Scientist: What surface does the binder cover on this target, a secreted protein from Streptomyces?

Colleague: It covers several strands, including an exposed strand edge, and the neighboring loops, some of them rich in aspartate. All the structures and effects on binding here come from computation, with no experiment behind them.

Scientist: The target's sequence is MTSELPPLPDTPPPAPTEPPAVSAHVPPAPAARRLSPLAAGLIGLATGAAIVGGTWAITANSGPDAPATFTLKGSFALTDSVVPDGNGGCGGTRGYDDILEGAGVTVYGASGDVIATGGLGNSTYDGDTYDCTFKVAVPDVPKGERFYKVEVSHRGTVQLSGKEAENGDFGASLG

The starting design, a 63-residue minibinder, is DAYIKIYDIDENDNQQLVMVVRGGRRFRRRFRRDYRALMRFIRFTFRYLKRQGYYNLLVQFVV

Here is the predicted structure of the unmutated complex.
């Protein structure tokens, strides 16, 4: 008697192969190198570090022309332990109590620093698949990172390229 | 390109990539058209990996 009833689809998950190391896709020359704050200081007067250094530190967070920002958009789905709210929304239960509208969404830059925060948006319960899907829209994410990491609640990070992040390609799921 | 990555998160919150599924244009179009099909595939993958002993799984999908 087989323990699993559904036949595998025509594309079963491959056996875990050693994927290319994700770190091997980090290029040695990241695009962020053009944001050298020291070059801007050197173009100005050769003044002491006190005033220029202070101004430089504030400007470095924004850059000389503050880098444009974008809204990191995507979706987050919970596929297990979902409770519908009776009005088309939903949330997590049984160990997923942290997964609900307003749950924190943290965006990390390539340095590992938090560069933006937001929350899970409107949830939609699918009564046919029993999934709870949340909209994600983190405002004011600075452009220009080599990659971004996104974490919902405290459930681990996923890495996006700059293009994926700007294109609204964030998607993640727990279950 | 479209892909799905699955991570295992151990009891110390260490995160390790355990599976990657990559697909081309047909794979991407299938799952962009049919979000429920994507979710069914993700559920299938969760069940498959849980049978292999992975219990705390995080999935990323880019479609």
């Amino acid at each position: 008697m087989t323990s699993e009833l559904p036949p595998l689809p025509d594309t079963p998950p491959p056996a875990p192969t050693e994927p290319p190391a994700v770190s091997a896709h980090v290029p040695p020359a990241p695009a962020a190198r053009r944001l050298s704050p020291l070059a801007a200081g050197l173009i100005g007067l050769a003044t002491g570090a006190a005033i220029v250094g202070g101004t430089w530190a504030i400007t470095a967070n924004s850059g000389p022309d503050a880098p444009a920002t974008f809204t990191l958009k995507g979706s987050f789905a919970l596929t297990d332990s979902v409770v519908p709210d009776g009005n088309g929304g939903c949330g997590g239960t049984r160990g997923y109590d942290d997964i609900l509208e307003g749950a924190g969404v943290t965006v990390y830059g390539a340095s590992g620093d938090v560069i933006a925060t937001g929350g899970l948006g409107n949830s939609t319960y699918d009564g046919d698949t029993y999934d709870c899907t949340f909209k994600v829209a983190v405002p004011d994410v600075p452009k220009g990172e080599r990659f971004y990491k996104v974490e919902v609640s405290h459930r681990g990070t996923v890495q996006l390229s700059g293009k994926e992040a700007e294109n609204g390609d964030f998607g993640a799921s727990l279950g | 390109d479209a892909y799905i990555k699955i991570y295992d998160i151990d009891e110390n919150d260490n995160q390790q990539l355990v599976m990657v599924v990559r697909g081309g244009r047909r794979f991407r179009r299938r799952f962009r058209r049919d979000y429920r099909a994507l979710m069914r595939f993700i559920r299938f993958t969760f069940r498959y990996l849980k049978r292999q002993g992975y219990y705390n799984l995080l999935v990323q999908f880019v479609v």

How do they meet?

Colleague: The binder's third strand pairs with the target's edge, with Val59 and Phe61 making backbone hydrogen bonds to the target's Ser173 and Gly171. Its second helix lies alongside, where Arg36 forms salt bridges with the target's Asp126 and Asp128, and Arg43 with Asp131. Each trial is compared with the template, meaning the best design so far.

Scientist: The first swap in the binder is tyrosine 48 to serine. What happens?

Colleague: It is expected to hurt badly. Tyr48, in the second helix, has no lasting contact with the target, yet with serine the binder cannot be placed reliably. The ring may support the binder's own fold.

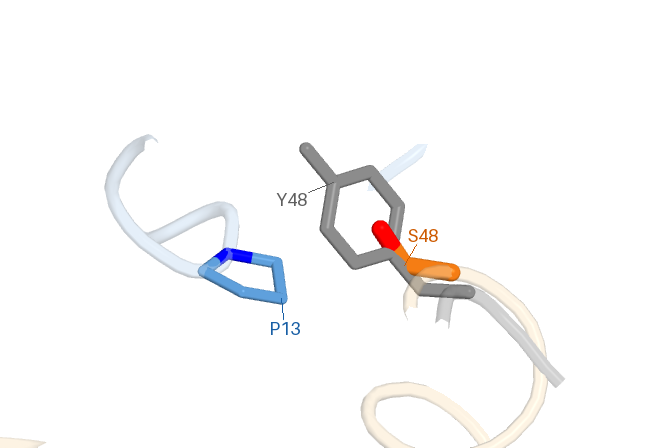
Tyrosine 48 to serine, overlaid on the template's pose near the target's Pro13, with the old side chain gray, the new one orange and target residues blue. Dashes in these pictures mark polar contacts in a single prediction; some don't hold up in repeat predictions, and the text doesn't count them.

Scientist: And tyrosine 48 to arginine?

Colleague: The calculation strongly disfavors that too, and the binding position is again uncertain. Since a small polar residue and a long charged one both fare poorly, I infer that the aromatic ring matters beyond its length.

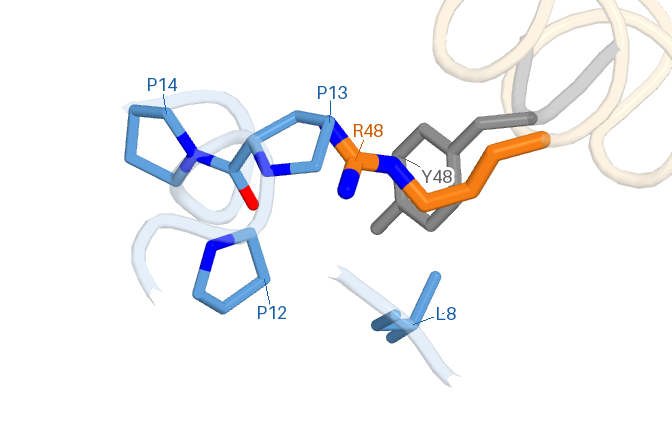
Tyrosine 48 to arginine, overlaid on the template's pose near the target's Leu8, Pro12, Pro13 and Pro14.

Scientist: What about glutamine 15 to asparagine with glutamine 60 to histidine?

Colleague: Together they are expected to hurt a great deal. Gln15, in the binder's second strand, rests against the target's Gly156 and hydrogen-bonds to the backbone of Thr157. Gln60, in the third, does likewise with the target's Val158 and Gln159. The variant has no dependable placement. A shorter amide or a rigid ring might miss those backbone partners, but the two effects can't be separated.

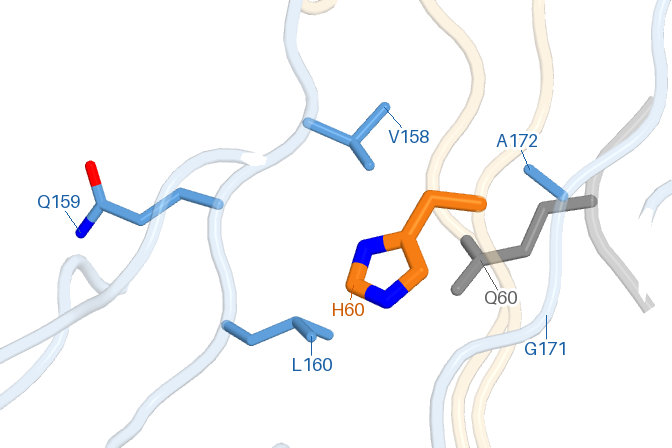
Glutamine 60 to histidine, with the target's Val158, Gln159, Leu160, Gly171 and Ala172.

Scientist: Suppose we change valine 59 to methionine and valine 62 to arginine.

Colleague: That pair is heavily disfavored by the calculation. The binder's Val59 pairs with the target's Ser173, and Val62 lies against the target's Asp169. An arginine near an aspartate sounds attractive, but no trustworthy complex emerges. Valine's branched side chain suits strands, so losing two may weaken the pairing edge.

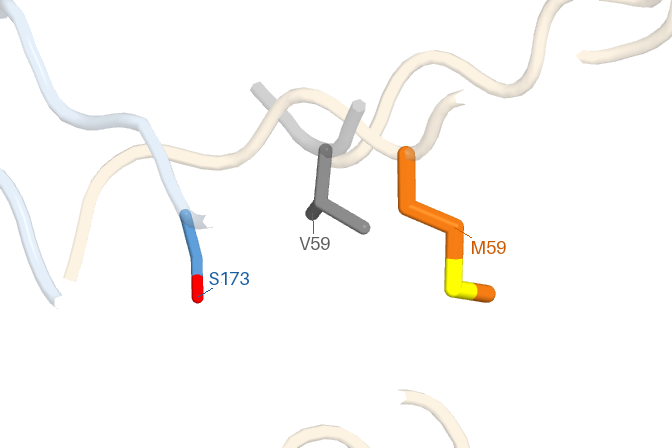
Valine 59 to methionine, overlaid on the template's pose beside the target's Ser173.

Scientist: How does leucine 57 to isoleucine fare, along with valine 63 to tyrosine?

Colleague: The combination is expected to hurt severely. The binder's Leu57 only grazes the target's Ser173, Leu174 and Gly175, whereas Ile57, in a shifted pose, makes a backbone hydrogen bond to Gly175. At the binder's tip, valine and tyrosine alike just brush the target's Asp169. These contacts don't explain the loss, and they show that an added hydrogen bond guarantees nothing.

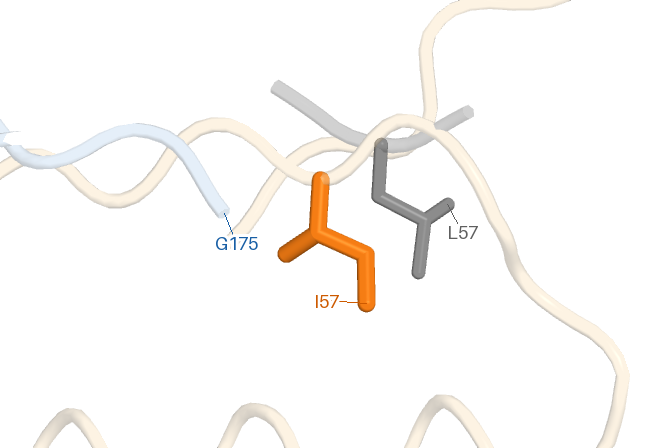
Leucine 57 to isoleucine, beside the target's Gly175.

Scientist: What does tyrosine 7 to arginine do?

Colleague: The calculation disfavors it by a wide margin. Tyr7, in the binder's first strand, has only faint contact with the target's Val158, and with arginine the placement becomes doubtful. Perhaps the ring helps hold the binder's sheet in shape.

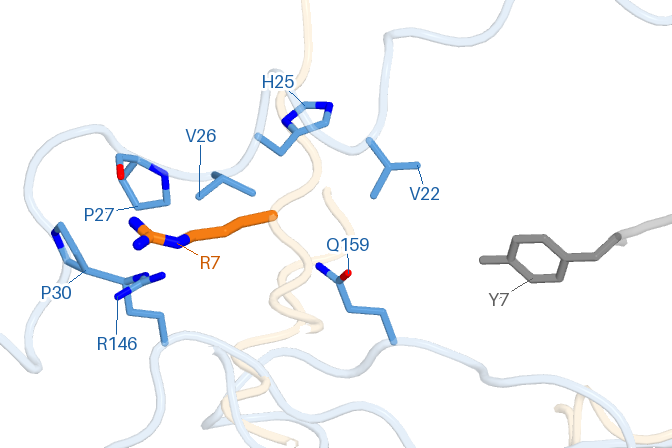
Tyrosine 7 to arginine, overlaid on the template's pose, with target residues including Val22, His25, Arg146 and Gln159.

Scientist: And arginine 32 to tryptophan?

Colleague: It is expected to do considerable harm. Arg32, in the binder's first helix, sits at the fringe of the target's Asp169, and the tryptophan variant has no convincing docked position. Opposite charges can attract without close contact, which may be what arginine offers.

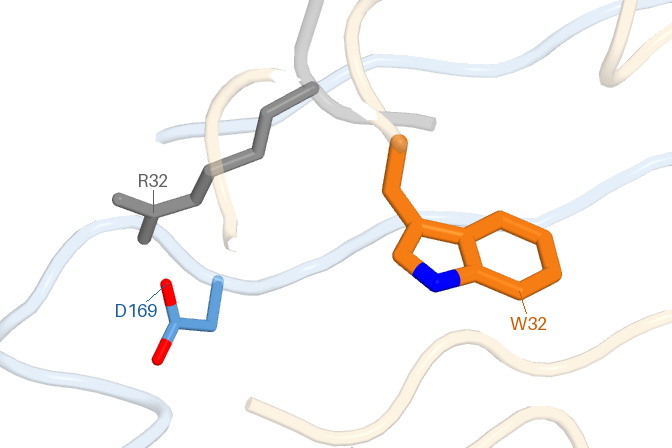
Arginine 32 to tryptophan, overlaid on the template's pose near the target's Asp169.

Scientist: What if it's arginine 32 to threonine, with glutamine 60 to methionine?

Colleague: That is also strongly disfavored, and the complex stays uncertain. Threonine, like tryptophan, removes the charge near the target's Asp169. Methionine could still lie against the target's Val158, but lacks glutamine's amide for bonding to the Gln159 backbone. Either swap could be responsible.

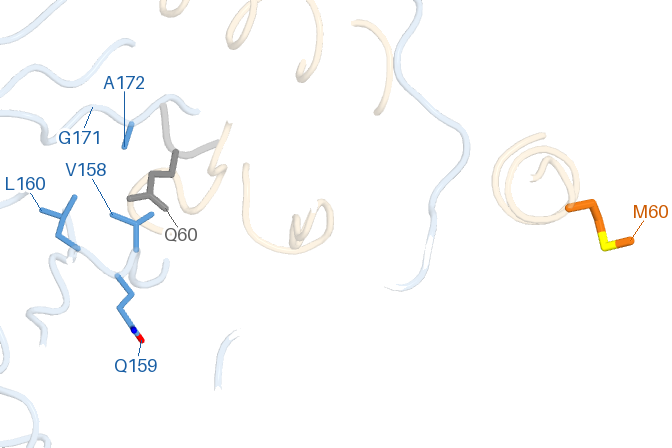
Glutamine 60 to methionine, overlaid on the template's pose, with the target's Val158, Gln159, Leu160, Gly171 and Ala172.

Scientist: How about phenylalanine 44 to leucine?

Colleague: Though conservative, it is expected to hurt greatly. Phe44, in the binder's second helix, makes no consistent target contact, but leucine leaves the binder without a reliable position. A smaller side chain might loosen its internal packing.

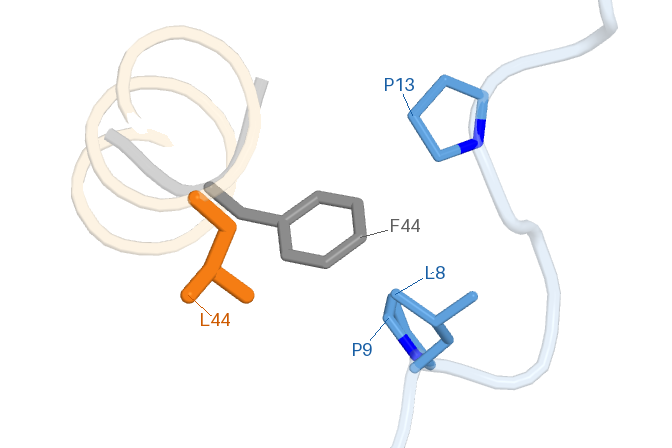
Phenylalanine 44 to leucine, overlaid on the template's pose near the target's Leu8, Pro9 and Pro13.

Scientist: In the same helix, what comes of phenylalanine 46 to lysine?

Colleague: This swap is favored by the calculation and becomes the template. Phe46 lies against the target's Ser173, Leu174 and Gly175, while Lys46 hydrogen-bonds to the target's Thr79 and Ser173. A flexible chain ending in an amine plausibly suits these hydroxyls better than a ring does. The binder moves, at some cost: its Met39 leaves the target's Asp131, and its Arg43 loses packing against Thr79 and a bond to the Tyr130 backbone.

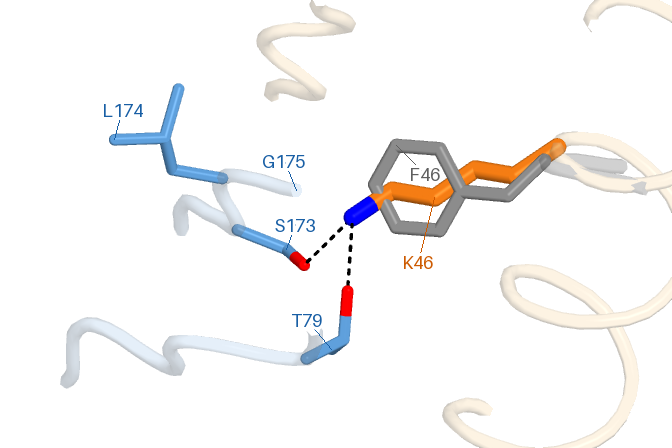
Phenylalanine 46 to lysine, with the old binder overlaid on the new pose beside the target's Thr79, Ser173, Leu174 and Gly175.

Scientist: Keeping Lys46, what about aspartate 8 to tyrosine plus valine 21 to isoleucine?

Colleague: They are expected to help, and both join the template. Neither position, in the binder's first and second strands, holds a stable target contact before or after. As the binder resettles, its Arg36 stops packing against the target's Asp128, Arg43 loses its bond to the Thr129 backbone, and Lys46 its bond to Ser173. The contacts don't account for the gain. Tyrosine and isoleucine both suit strands, so a firmer sheet is possible, but neither can be credited alone.

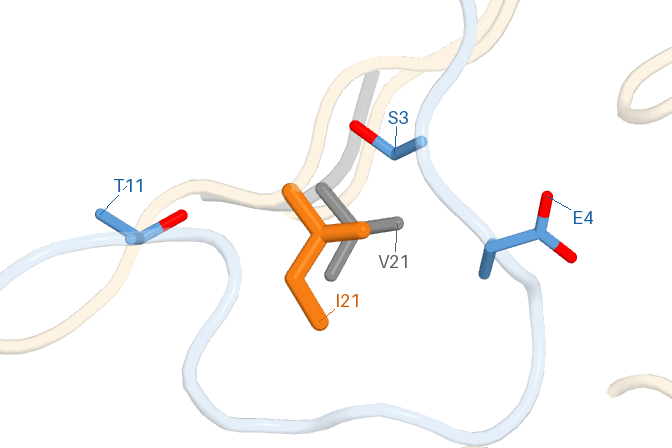
Valine 21 to isoleucine, with the target's Ser3, Glu4 and Thr11.

Scientist: From that template, how is valine 62 to serine?

Colleague: Sharply disfavored by the calculation. The binder's Val62 now nestles against the target's Glu164 and Asp169, whereas serine, with the binder repositioned, scarcely reaches Glu164. Even beside acidic residues, valine's branched shape seems more useful than a small hydroxyl.

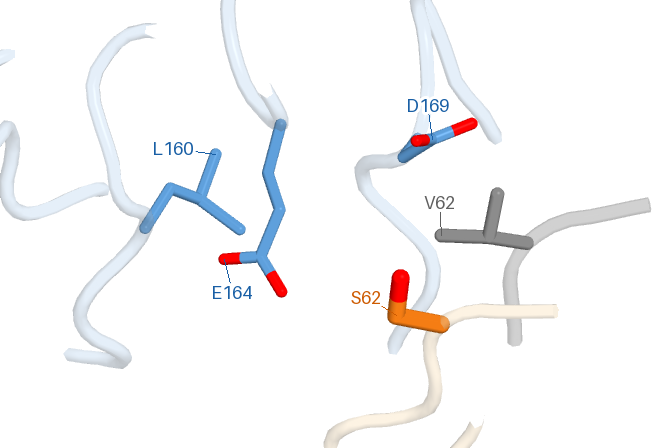
Valine 62 to serine, with the target's Leu160, Glu164 and Asp169.

Scientist: And leucine 58 to glutamine, with valine 63 to tyrosine?

Colleague: Expect them to hurt substantially. The binder's Leu58 sits against the target's Gly156 and Val158, Val63 only skims Asp169, and the variant cannot be docked with confidence. A polar amide probably suits Leu58's nonpolar spot poorly. However, Tyr63 appears in both this pair and an earlier disfavored one, so it could contribute.

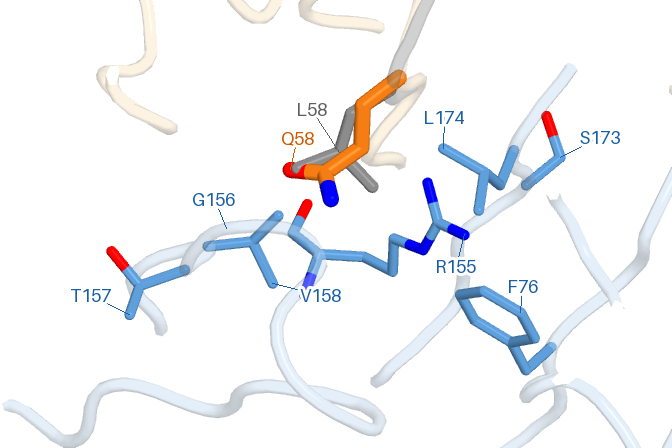
Leucine 58 to glutamine, overlaid on the template's pose, with target residues including Phe76, Gly156, Val158 and Leu174.

Scientist: What happens with phenylalanine 31 to glutamine?

Colleague: It is expected to hurt, though less severely. Neither side chain at this spot in the binder's first helix engages the target steadily, yet the pose changes. I suspect an indirect effect through the binder's packing.

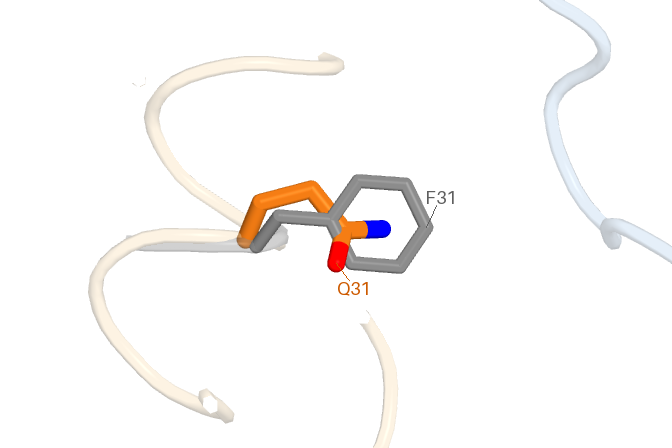
Phenylalanine 31 to glutamine, with the old binder overlaid on the new pose and no target residue close enough to draw.

Scientist: And tyrosine 3 to glutamine?

Colleague: The calculation strongly disfavors it. Tyr3, in the binder's first strand, both leans on the target's Glu164 and hydrogen-bonds to it. Gln3 keeps neither contact, and the binder shifts. Glutamine can donate hydrogen bonds too, so tyrosine's reach and rigidity likely matter.

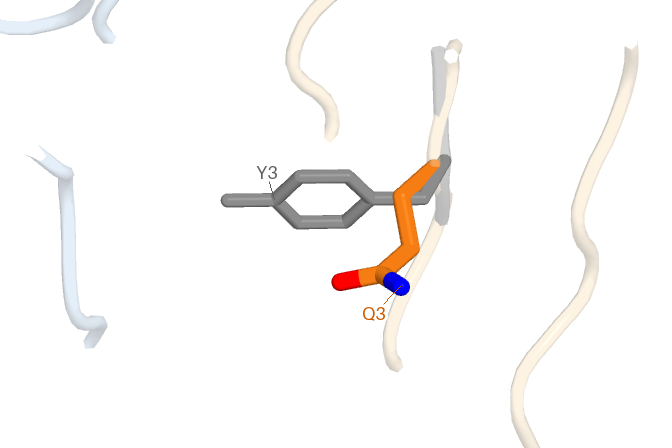
Tyrosine 3 to glutamine, with the old binder overlaid on the new pose and no target residue close enough to draw.

Scientist: What of phenylalanine 61 to tryptophan?

Colleague: That is expected to help, and it enters the template. Trp61 keeps the backbone bond to the target's Gly171 and the packing against Gly171 and Ala172, and extends to Ser173. Such small residues probably leave room for the broader ring. With the pose adjusted, the binder's Tyr35 bonds to the target's Thr133, and Arg36 regains its packing against Asp128. Arg43 trades packing against Thr129 for a bond to its backbone, while Gln15 lifts off Gly156.

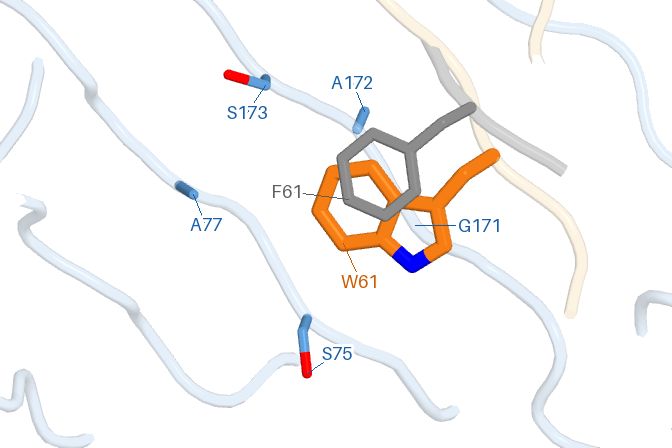
Phenylalanine 61 to tryptophan, with the target's Ser75, Ala77, Gly171, Ala172 and Ser173.

Scientist: And arginine 43 to lysine?

Colleague: It is expected to make little difference, so the template keeps arginine. In a shifted pose, the binder's Lys43 retains the salt bridge to the target's Asp131 and the bond to the Thr129 backbone, but loses arginine's packing and backbone bond at Thr79. That suggests the positive charge matters most.

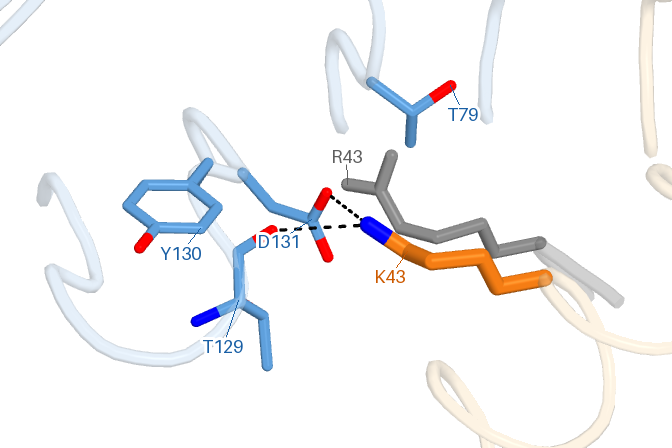
Arginine 43 to lysine, with the target's Thr79, Thr129, Tyr130 and Asp131.

Scientist: Which design comes out best overall?

Colleague: The one carrying Tyr8, Ile21, Lys46 and Trp61. The calculation favors it far above the start and models its interface confidently. Its sequence is DAYIKIYYIDENDNQQLVMVIRGGRRFRRRFRRDYRALMRFIRFTKRYLKRQGYYNLLVQWVV

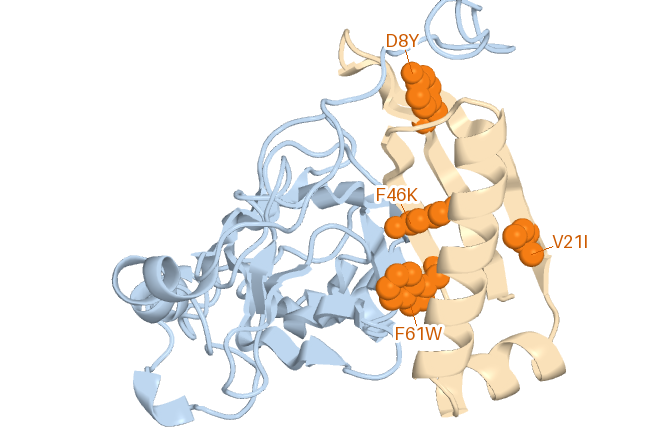
The final complex, with the target pale blue, the binder pale orange and side chains that differ from the start as orange spheres.

Scientist: So what does this target want from a binder?

Colleague: The predictions favor a strand that pairs with the target's Gly171 and Ser173 through binder positions 61 and 59, with a broad aromatic at 61 and a branched valine at 62. Leu58 covers the target's Val158 and Leu174, and the amides of Gln15 and Gln60 reach target backbone, though those three are only changed in pairs. The binder's Tyr3 supplies a ring and hydroxyl for the target's Glu164.

Along the helix, they favor positive charge: lysine at 46 for the target's Thr79 and Ser173, and arginine or lysine at 43 for Asp131. The binder's Tyr35, Arg36, Met39 and Lys50 also make contacts, but go untested.

They disfavor shrinking the binder's Val62, removing the ring at position 3, or replacing Arg32 or the aromatics at 7, 31, 44 and 48, even though those last five hardly meet the target.